What the binding site looks like, and what a nanobody needs to hold it

A glycine, the one amino acid with no side chain, is the most distinctive residue of this site: it lies in a helix beside a second glycine, leaving room for something large to settle against bare backbone. The target is (4S)-4-hydroxy-5-phosphonooxypentane-2,3-dione isomerase, a bacterial enzyme that acts on a processed quorum-sensing signal. Structures and outcomes here are all computed: "better" and "worse" reflect predicted interface scores, not affinities anyone has measured.

Target sequence: MRTGTMRTLHAEFTAKPGCAEEIAERLAEYGRSVRAEPGNVIFAPNRREDDPDRFFVFEAYADEEAFQTHLAAPYGGPFNEALGPLIREPASVLTLLTPVE

The binder is a nanobody, whose three variable loops (CDR1, CDR2 and CDR3) do most of the reaching. Both chains are numbered sequentially, so the numbers may differ from antibody schemes.

Starting nanobody: QVQLVESGGGLVQAGGSLRLSCAASGRTFNINVMGWFRQAPGKEREFVAAIRRSDGKTYYADSVKGRFTISRDNAKNTVYLQMNSLKPEDTAVYYCAALVVERYDGRLLLRWYWGQGTQVTVSS

Computed backbone of the complex, before any changes:
Amino acid sequence: MRTGTMRTLHAEFTAKPGCAEEIAERLAEYGRSVRAEPGNVIFAPNRREDDPDRFFVFEAYADEEAFQTHLAAPYGGPFNEALGPLIREPASVLTLLTPVE
Amino acid sequence: QVQLVESGGGLVQAGGSLRLSCAASGRTFNINVMGWFRQAPGKEREFVAAIRRSDGKTYYADSVKGRFTISRDNAKNTVYLQMNSLKPEDTAVYYCAALVVERYDGRLLLRWYWGQGTQVTVSS
Repeated sequence: MRTGTMRTLHAEFTAKPGCAEEIAERLAEYGRSVRAEPGNVIFAPNRREDDPDRFFVFEAYADEEAFQTHLAAPYGGPFNEALGPLIREPASVLTLLTPVE
Repeated sequence: QVQLVESGGGLVQAGGSLRLSCAASGRTFNINVMGWFRQAPGKEREFVAAIRRSDGKTYYADSVKGRFTISRDNAKNTVYLQMNSLKPEDTAVYYCAALVVERYDGRLLLRWYWGQGTQVTVSS
């Protein structure tokens, strides 16, 4: 029996020069798909005010299974393939979180 | 560092069948999902089917449900796509893909690896 602990994380990536607006557009479209997932609680993409090339996405899923379902979603591969050439990191960088509450 | 090698593409008449194979090699332990995407000329790459490594759960695009079956052979690190009742609109380059989740200094990198693609052509 598995108790439902919310899966929280943030994703980060940094735009290459001139790429931030394309990233923002693609991320907004991707986010609409993610927020439609029954198990997604939050998908909140943001850009840093002090460096608008730096993206920070807070995400929450109802439980670990919901997060794994998100990882298998059909739009993930195409989004990440499109994102890769636009960002400085090798891929989206995820930090798993433990809720304080 | 995962390599994916597809095989099994070719020319087939409408209503026919093909079986695609994709063998994974390298650091395959961290593969979370394997699957198939396809791209027709002038179109965006689209999802076809996927299988989750941990429990074998499968996912299909609506356009292929009932006609295509994804399966795996864990001993060979290989996935298969059995394509039945093929239609001309199934004509595309089919790409094997793998999602790898790597731990990196307390963080995770989500890396997608892609094969070279194999052409499937369905004639009427």

The glycine is the target's G77, next to G76. In the starting model, the binder's W112 covers both, along with the target's N80. Nearby, the target offers acidic E65 and E81, polar Q68, greasy L71 and A72, and a strand edge from V93 to L96. The binder answers with R52 to E65, R45 to E81, N32 to Q68, and a run of leucines in CDR3. In each round, a change is tried on the best design so far, the reference, and replaces it only if it scores higher.

What happens if a CDR2 aromatic becomes a charged chain? The change is Y59->K, and the binder's Y59 rests against the target's A72. The new version scores above the starting design and becomes the reference. K59 now lies against the target's P74 instead. A plausible reason is that lysine's long chain can lie along a proline while its charged end stays in water.

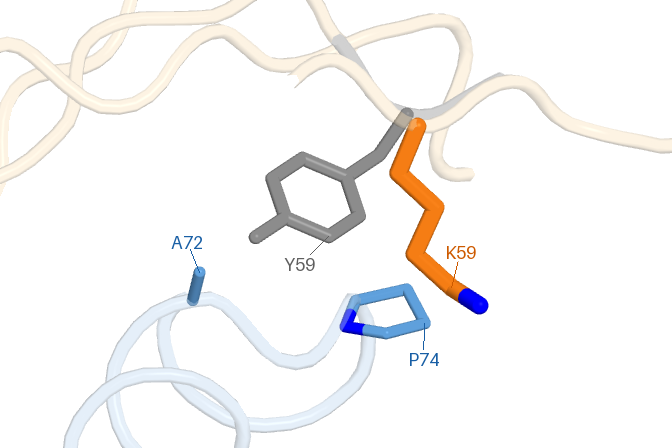
Close-up of Y59->K near the target's A72 and P74, with the old side chain gray, the new one orange and the target blue. Each close-up shows one of several predicted models, with close polar atoms joined by dashes; the description keeps to bonds found in a majority of the models.

Does the CDR3 position 107 need its charge? The change is R107->L, where the arginine touches the target's V93. Computed binding stays about level, so the reference is kept. L107 touches V93 and T95, and elsewhere G106 gains a backbone H-bond with the target's L96, L108 reaches F67, and R103 comes near the like-charged R7. Leucine probably suits V93 as well as arginine's carbon chain does.

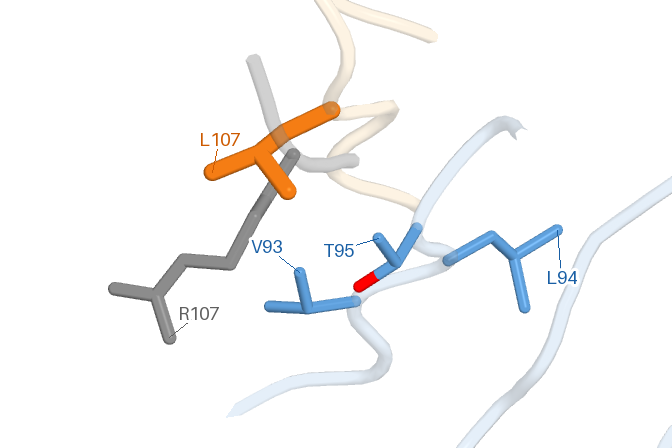
Close-up of R107->L near the target's V93, L94 and T95.

Can a more flexible greasy chain replace a leucine? The change is L109->M, in CDR3, where the leucine lies against the target's A91 and V93. The two designs score about the same, and the reference stands. M109 touches P90 and A91, while the binder's Y104 picks up P90 and V93, and R107 forms a salt bridge with the target's E12. Methionine is also nonpolar and of similar size, which may be why little is lost.

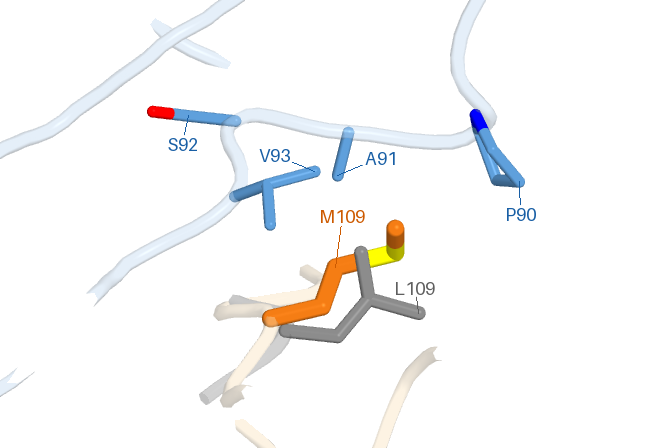
Close-up of L109->M near the target's P90, A91, S92 and V93.

What about a CDR3 residue that doesn't hold on to the target at all? The change is V101->A, at a valine with no lasting contact to it. The variant scores far below the reference, which stays. The model no longer settles on one placement for the binder, so there are no new contacts to read. The old contacts don't explain the fall; perhaps the smaller alanine leaves the loop less well supported from within.

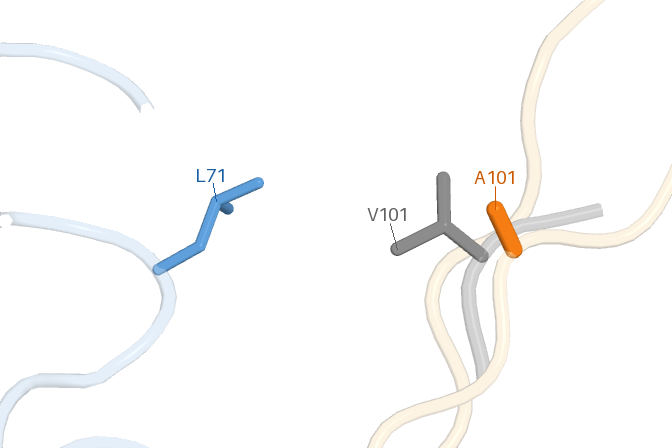
Close-up of V101->A, with the target's L71 drawn.

Could a greasy side chain do the work of a polar one in CDR1? The change is N32->L, and the asparagine makes an H-bond to the target's Q68. This one is predicted to bind much more weakly, so it is dropped. L32 only grazes the target's L71, even though Y104 gains P90 and V93 and R107 gains E12. Leucine's side chain can't form an H-bond, so Q68 probably loses its partner here.

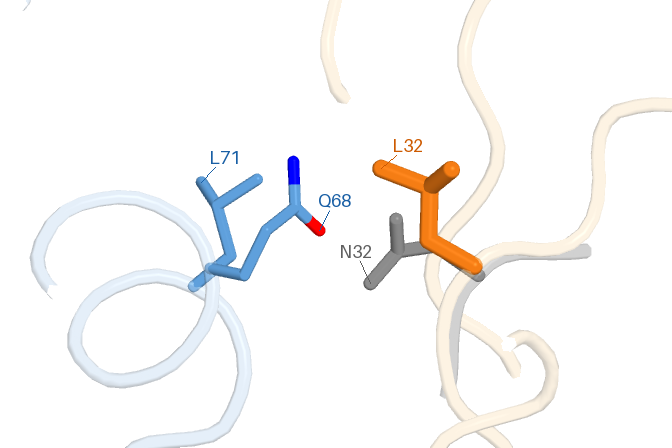
Close-up of N32->L near the target's Q68 and L71.

What if the large aromatic over the glycines becomes small and acidic? The change is W112->E, in CDR3, replacing the tryptophan that covers the target's G76, G77 and N80. Computed binding goes down steeply, and the reference remains. The model finds no dependable placement, so no contacts can be listed for E112. The likely reason is that glutamate has neither the broad surface nor the greasy character to cover two glycines.

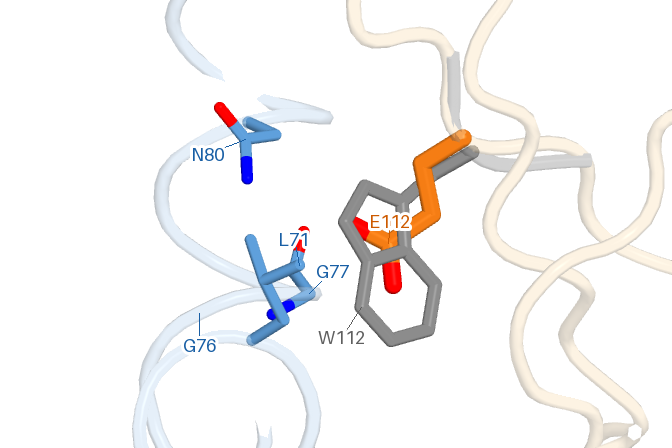
Close-up of W112->E near the target's L71, G76, G77 and N80.

Can a change that never reaches the target matter? The change is R53->W, in CDR2, where the arginine has no lasting contact with it. The tryptophan version is predicted to bind more tightly and becomes the new reference, alongside K59. W53 makes no lasting target contact either. The contacts don't explain the gain, so it's safer to leave the cause open.

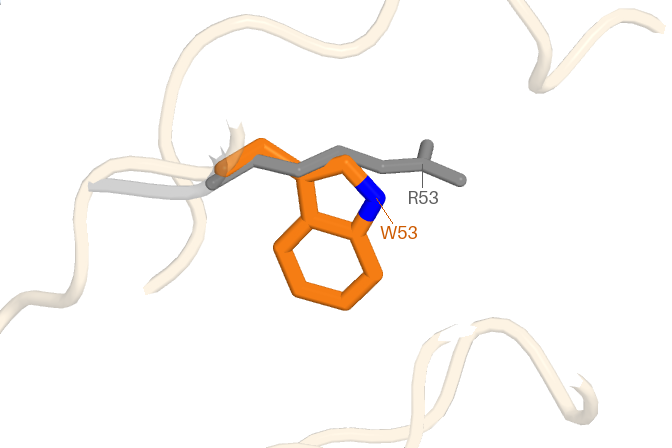
Close-up of R53->W, with no target residue near enough to be drawn.

Is leucine enough at two CDR3 positions at once? The changes are R107->L + W112->L. R107 touches the target's V93 and pairs with its E12; W112 covers G76, G77 and N80. Together they score far below the reference, which stays. No settled placement emerges for either new side chain. Since R107->L alone came out level on an earlier reference, suspicion falls on losing the tryptophan, but this pair can't prove it.

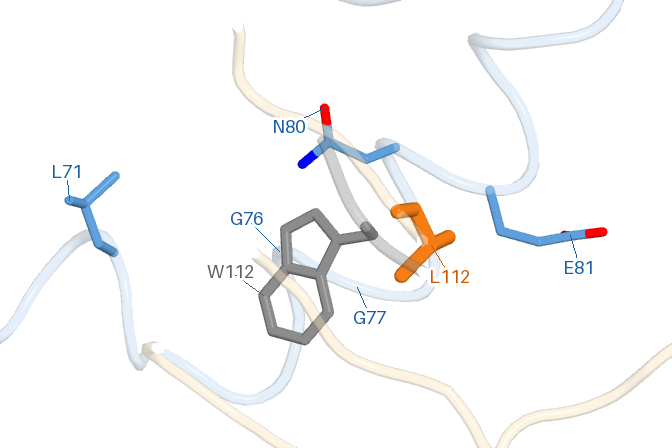
Close-up of W112->L near the target's L71, G76, G77, N80 and E81.

What if one CDR3 leucine grows into an aromatic while a nearby arginine loses its charge? The changes are L99->F + R107->Q. L99 lies against the target's L71, and R107 touches V93 and pairs with E12. Computed binding drops sharply, and the reference is kept. Again the model offers no reliable placement. Phenylalanine may be too bulky beside L71, or glutamine may miss the charge of E12; neither change was tried alone, so the blame can't be divided.

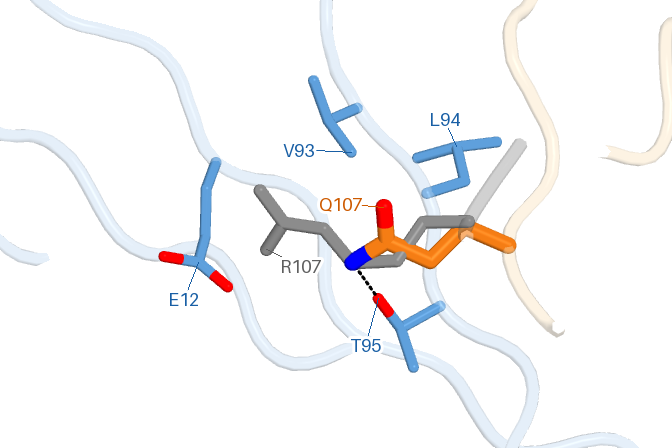
Close-up of R107->Q near the target's E12, V93, L94 and T95.

Does CDR2 still prefer lysine now that W53 is present? The change is K59->Y, restoring the original tyrosine where the lysine lies against the target's P74. The outcome is roughly a tie, so the reference keeps K59. Y59 returns to A72, while L110 lets go of the target's L71. Each side chain seems to find its own greasy surface, with little to choose between them.

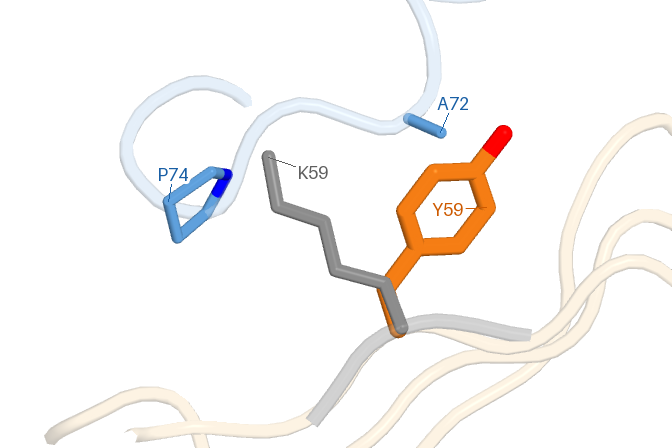
Close-up of K59->Y near the target's A72 and P74.

What if the same restoration comes with a change in CDR1? The changes are F29->S + K59->Y. F29 has no lasting contact with the target, and K59 lies against P74. The pair scores above the reference and replaces it, so S29 and Y59 are carried forward with W53. S29 still doesn't touch the target, and Y59 rests against A72. As K59->Y alone only tied, the gain seems to depend on S29 being there, though F29->S wasn't tried by itself and the contacts don't show how it helps.

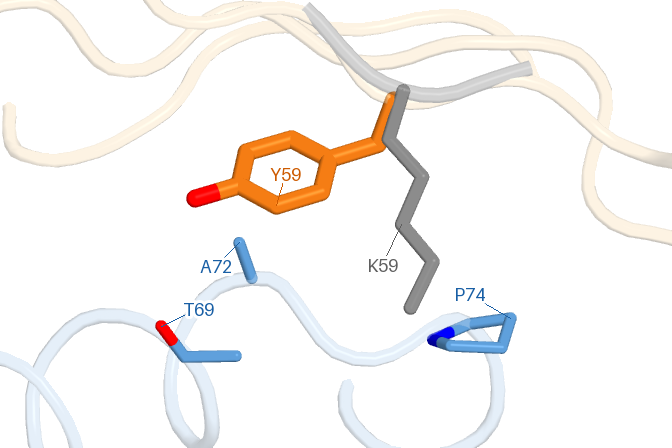
Close-up of K59->Y near the target's T69, A72 and P74.

Is any positive charge good enough opposite an acid? The change is R52->K, in CDR2, where the arginine forms a salt bridge with the target's E65 and lies against Q68. The lysine version is predicted to bind far more weakly, and the reference stays. K52 keeps touching Q68 and gains an H-bond to it, but the E65 salt bridge is gone. Arginine's larger charged group is probably better able to serve both neighbors at once.

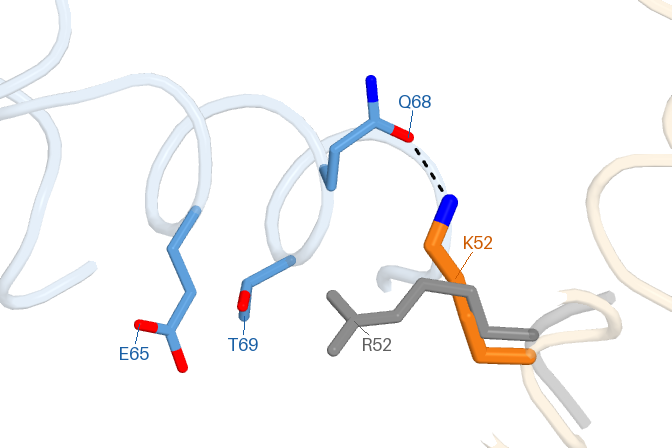
Close-up of R52->K near the target's E65, Q68 and T69.

Would a larger polar side chain improve on asparagine in CDR1? The change is N32->H, at the residue that H-bonds to the target's Q68. It scores far below the reference, which is kept. H32 retains the bond to Q68 and even adds contact with L71, but R52 no longer lies against Q68. The bond alone is evidently not enough; the bulkier ring may crowd its neighbors.

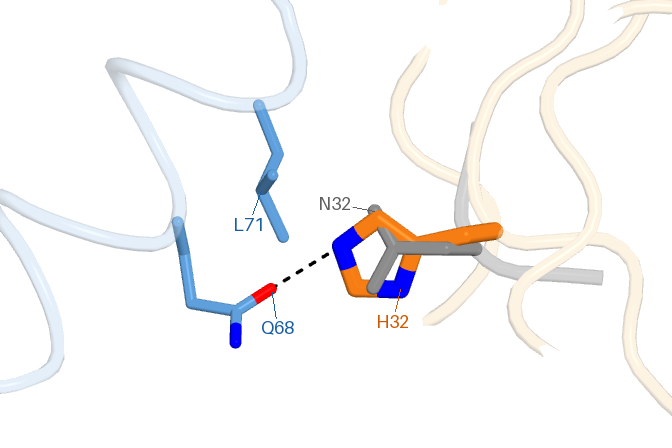
Close-up of N32->H near the target's Q68 and L71.

How greasy must the middle of CDR3 be? The change is L110->T, where the leucine touches the target's L71 and L94 and its backbone H-bonds with S92. Computed binding falls a long way, so the change is not kept. T110 has only slight contact with A91 and L94, and the S92 bond disappears. R52 loses Q68, K57 loses a salt bridge with E65, and Y104 loses V93; the G106 bond to L96 and the L108 contact with F67 don't make up for it. Threonine is smaller and more polar, a likely poor fit for this greasy patch.

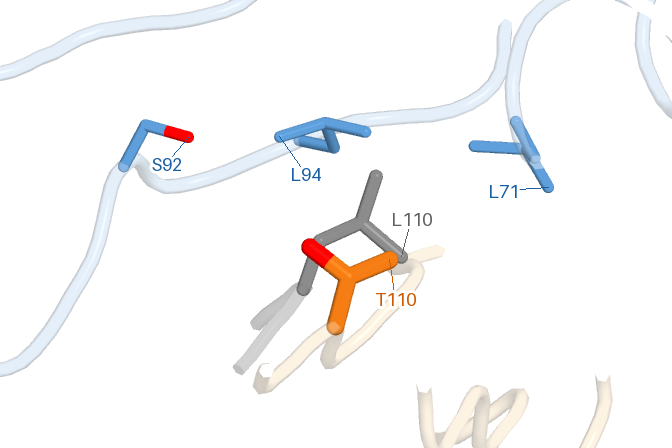
Close-up of L110->T near the target's L71, S92 and L94.

Does the neighboring leucine tolerate the same swap? The change is L109->T, where the leucine lies against the target's P90, A91 and V93. The result is much weaker predicted binding, and the reference holds. T109 only brushes A91 and S92. Methionine came out level here, so the position probably wants a longer nonpolar chain than threonine provides.

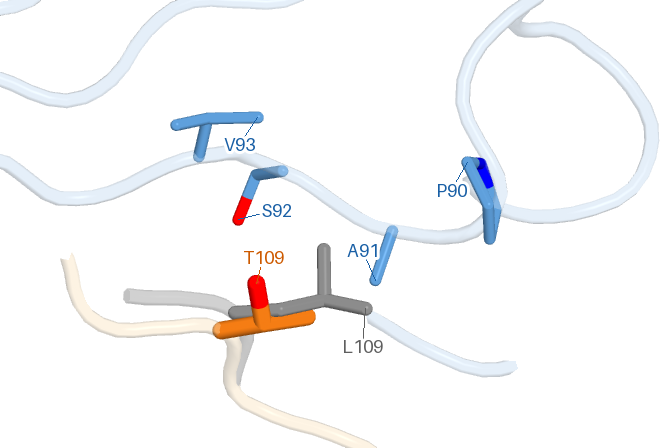
Close-up of L109->T near the target's P90, A91, S92 and V93.

Does the CDR2 tyrosine need its hydroxyl? The change is Y59->F, which removes only that group from a side chain resting against the target's A72. The phenylalanine version scores far below the reference, which remains. F59 still touches A72, though Y104 loses V93 elsewhere. Tyrosine and lysine both end in a polar group and phenylalanine doesn't, so a polar tip may matter here, but the listed contacts don't show what it does.

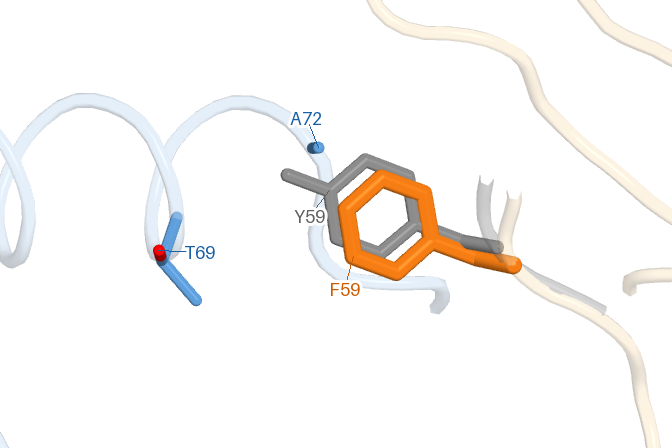
Close-up of Y59->F near the target's T69 and A72.

Can a polar side chain stand in the strand-like part of CDR3? The change is L108->Q. The leucine's side chain touches the target's L96, while its backbone H-bonds with L94. Scores hardly move, and the reference stays. Q108 keeps both contacts. As the backbone bond doesn't depend on the side chain's identity, that may be why the swap is tolerated.

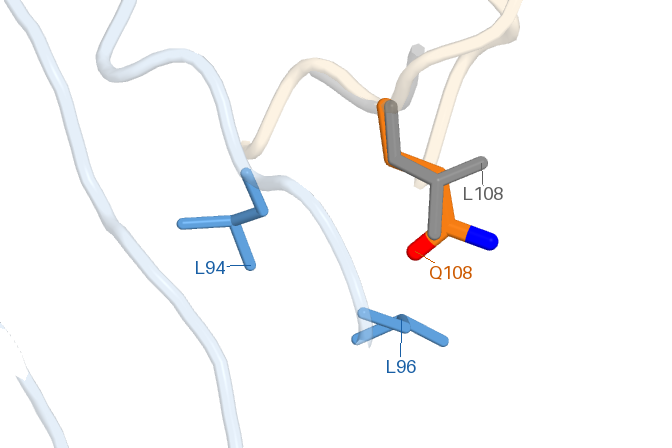
Close-up of L108->Q near the target's L94 and L96.

If length helps at 109, does a long charged chain work? The change is L109->R, replacing the leucine that touches the target's P90, A91 and V93. Its computed binding is far lower, so the reference is kept. R109 holds on to P90 alone, and Y104 loses V93. Length without greasiness seems insufficient: a charge is probably costly against this nonpolar surface.

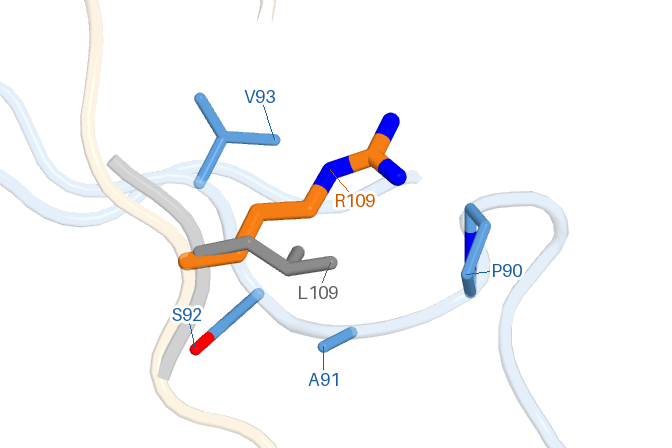
Close-up of L109->R near the target's P90, A91, S92 and V93.

What if the valine that doesn't touch the target grows instead of shrinking? The change is V101->I, in CDR3. The isoleucine version is predicted to bind more tightly than the reference and takes its place. I101 makes no lasting target contact either. With alanine far worse and isoleucine better, a fuller nonpolar side chain may help support the loop, though the contacts can't confirm it.

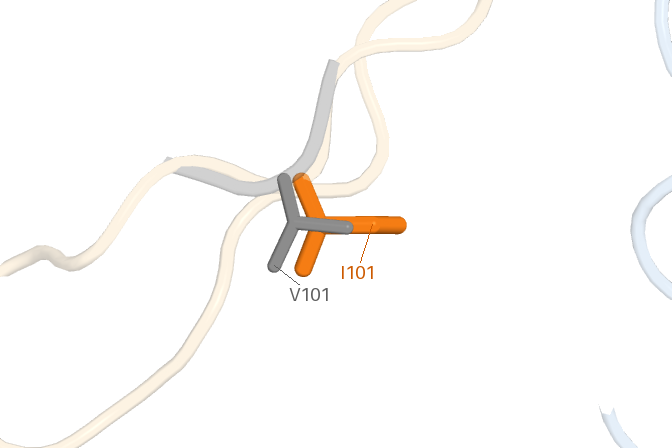
Close-up of V101->I, with no target residue near enough to be drawn.

The best design overall is therefore this last one. It differs from the starting nanobody by F29->S, R53->W and V101->I, with tyrosine back at 59, and its score is far above the start.

Final nanobody: QVQLVESGGGLVQAGGSLRLSCAASGRTSNINVMGWFRQAPGKEREFVAAIRWSDGKTYYADSVKGRFTISRDNAKNTVYLQMNSLKPEDTAVYYCAALVIERYDGRLLLRWYWGQGTQVTVSS

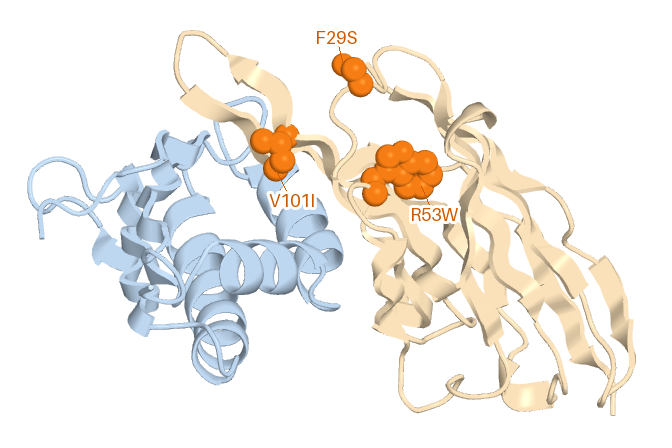
The whole final complex, target pale blue and binder pale orange, with the side chains that differ from the start as orange spheres.

What does this target want from a binder? The predictions favor a broad aromatic at 112 over the target's G76 and G77: glutamate fares far worse, and so does leucine when paired with R107->L. They favor arginine at 52, facing E65 and Q68, since lysine's charge alone doesn't suffice. At 32 they favor asparagine, compact and able to H-bond with Q68; both leucine and histidine fall far behind.

Along the strand edge, position 109 needs a long nonpolar chain, leucine or methionine, and threonine or arginine should be avoided. Leucine is also favored over threonine at 110. Position 108 is more forgiving, accepting glutamine while its backbone bond to L94 persists. At 107, leucine alone is tolerated; glutamine was tested only with L99->F, so its own effect is unknown. At 59, tyrosine and lysine both serve, but phenylalanine doesn't.

Finally, residues that never touch the target still count. The predictions favor tryptophan at 53 and isoleucine at 101, and warn against alanine at 101. Serine at 29 is favored only in company with tyrosine at 59. The contacts R45 makes with E81, and W114 with G77 and E81, were never varied, so their importance remains an assumption.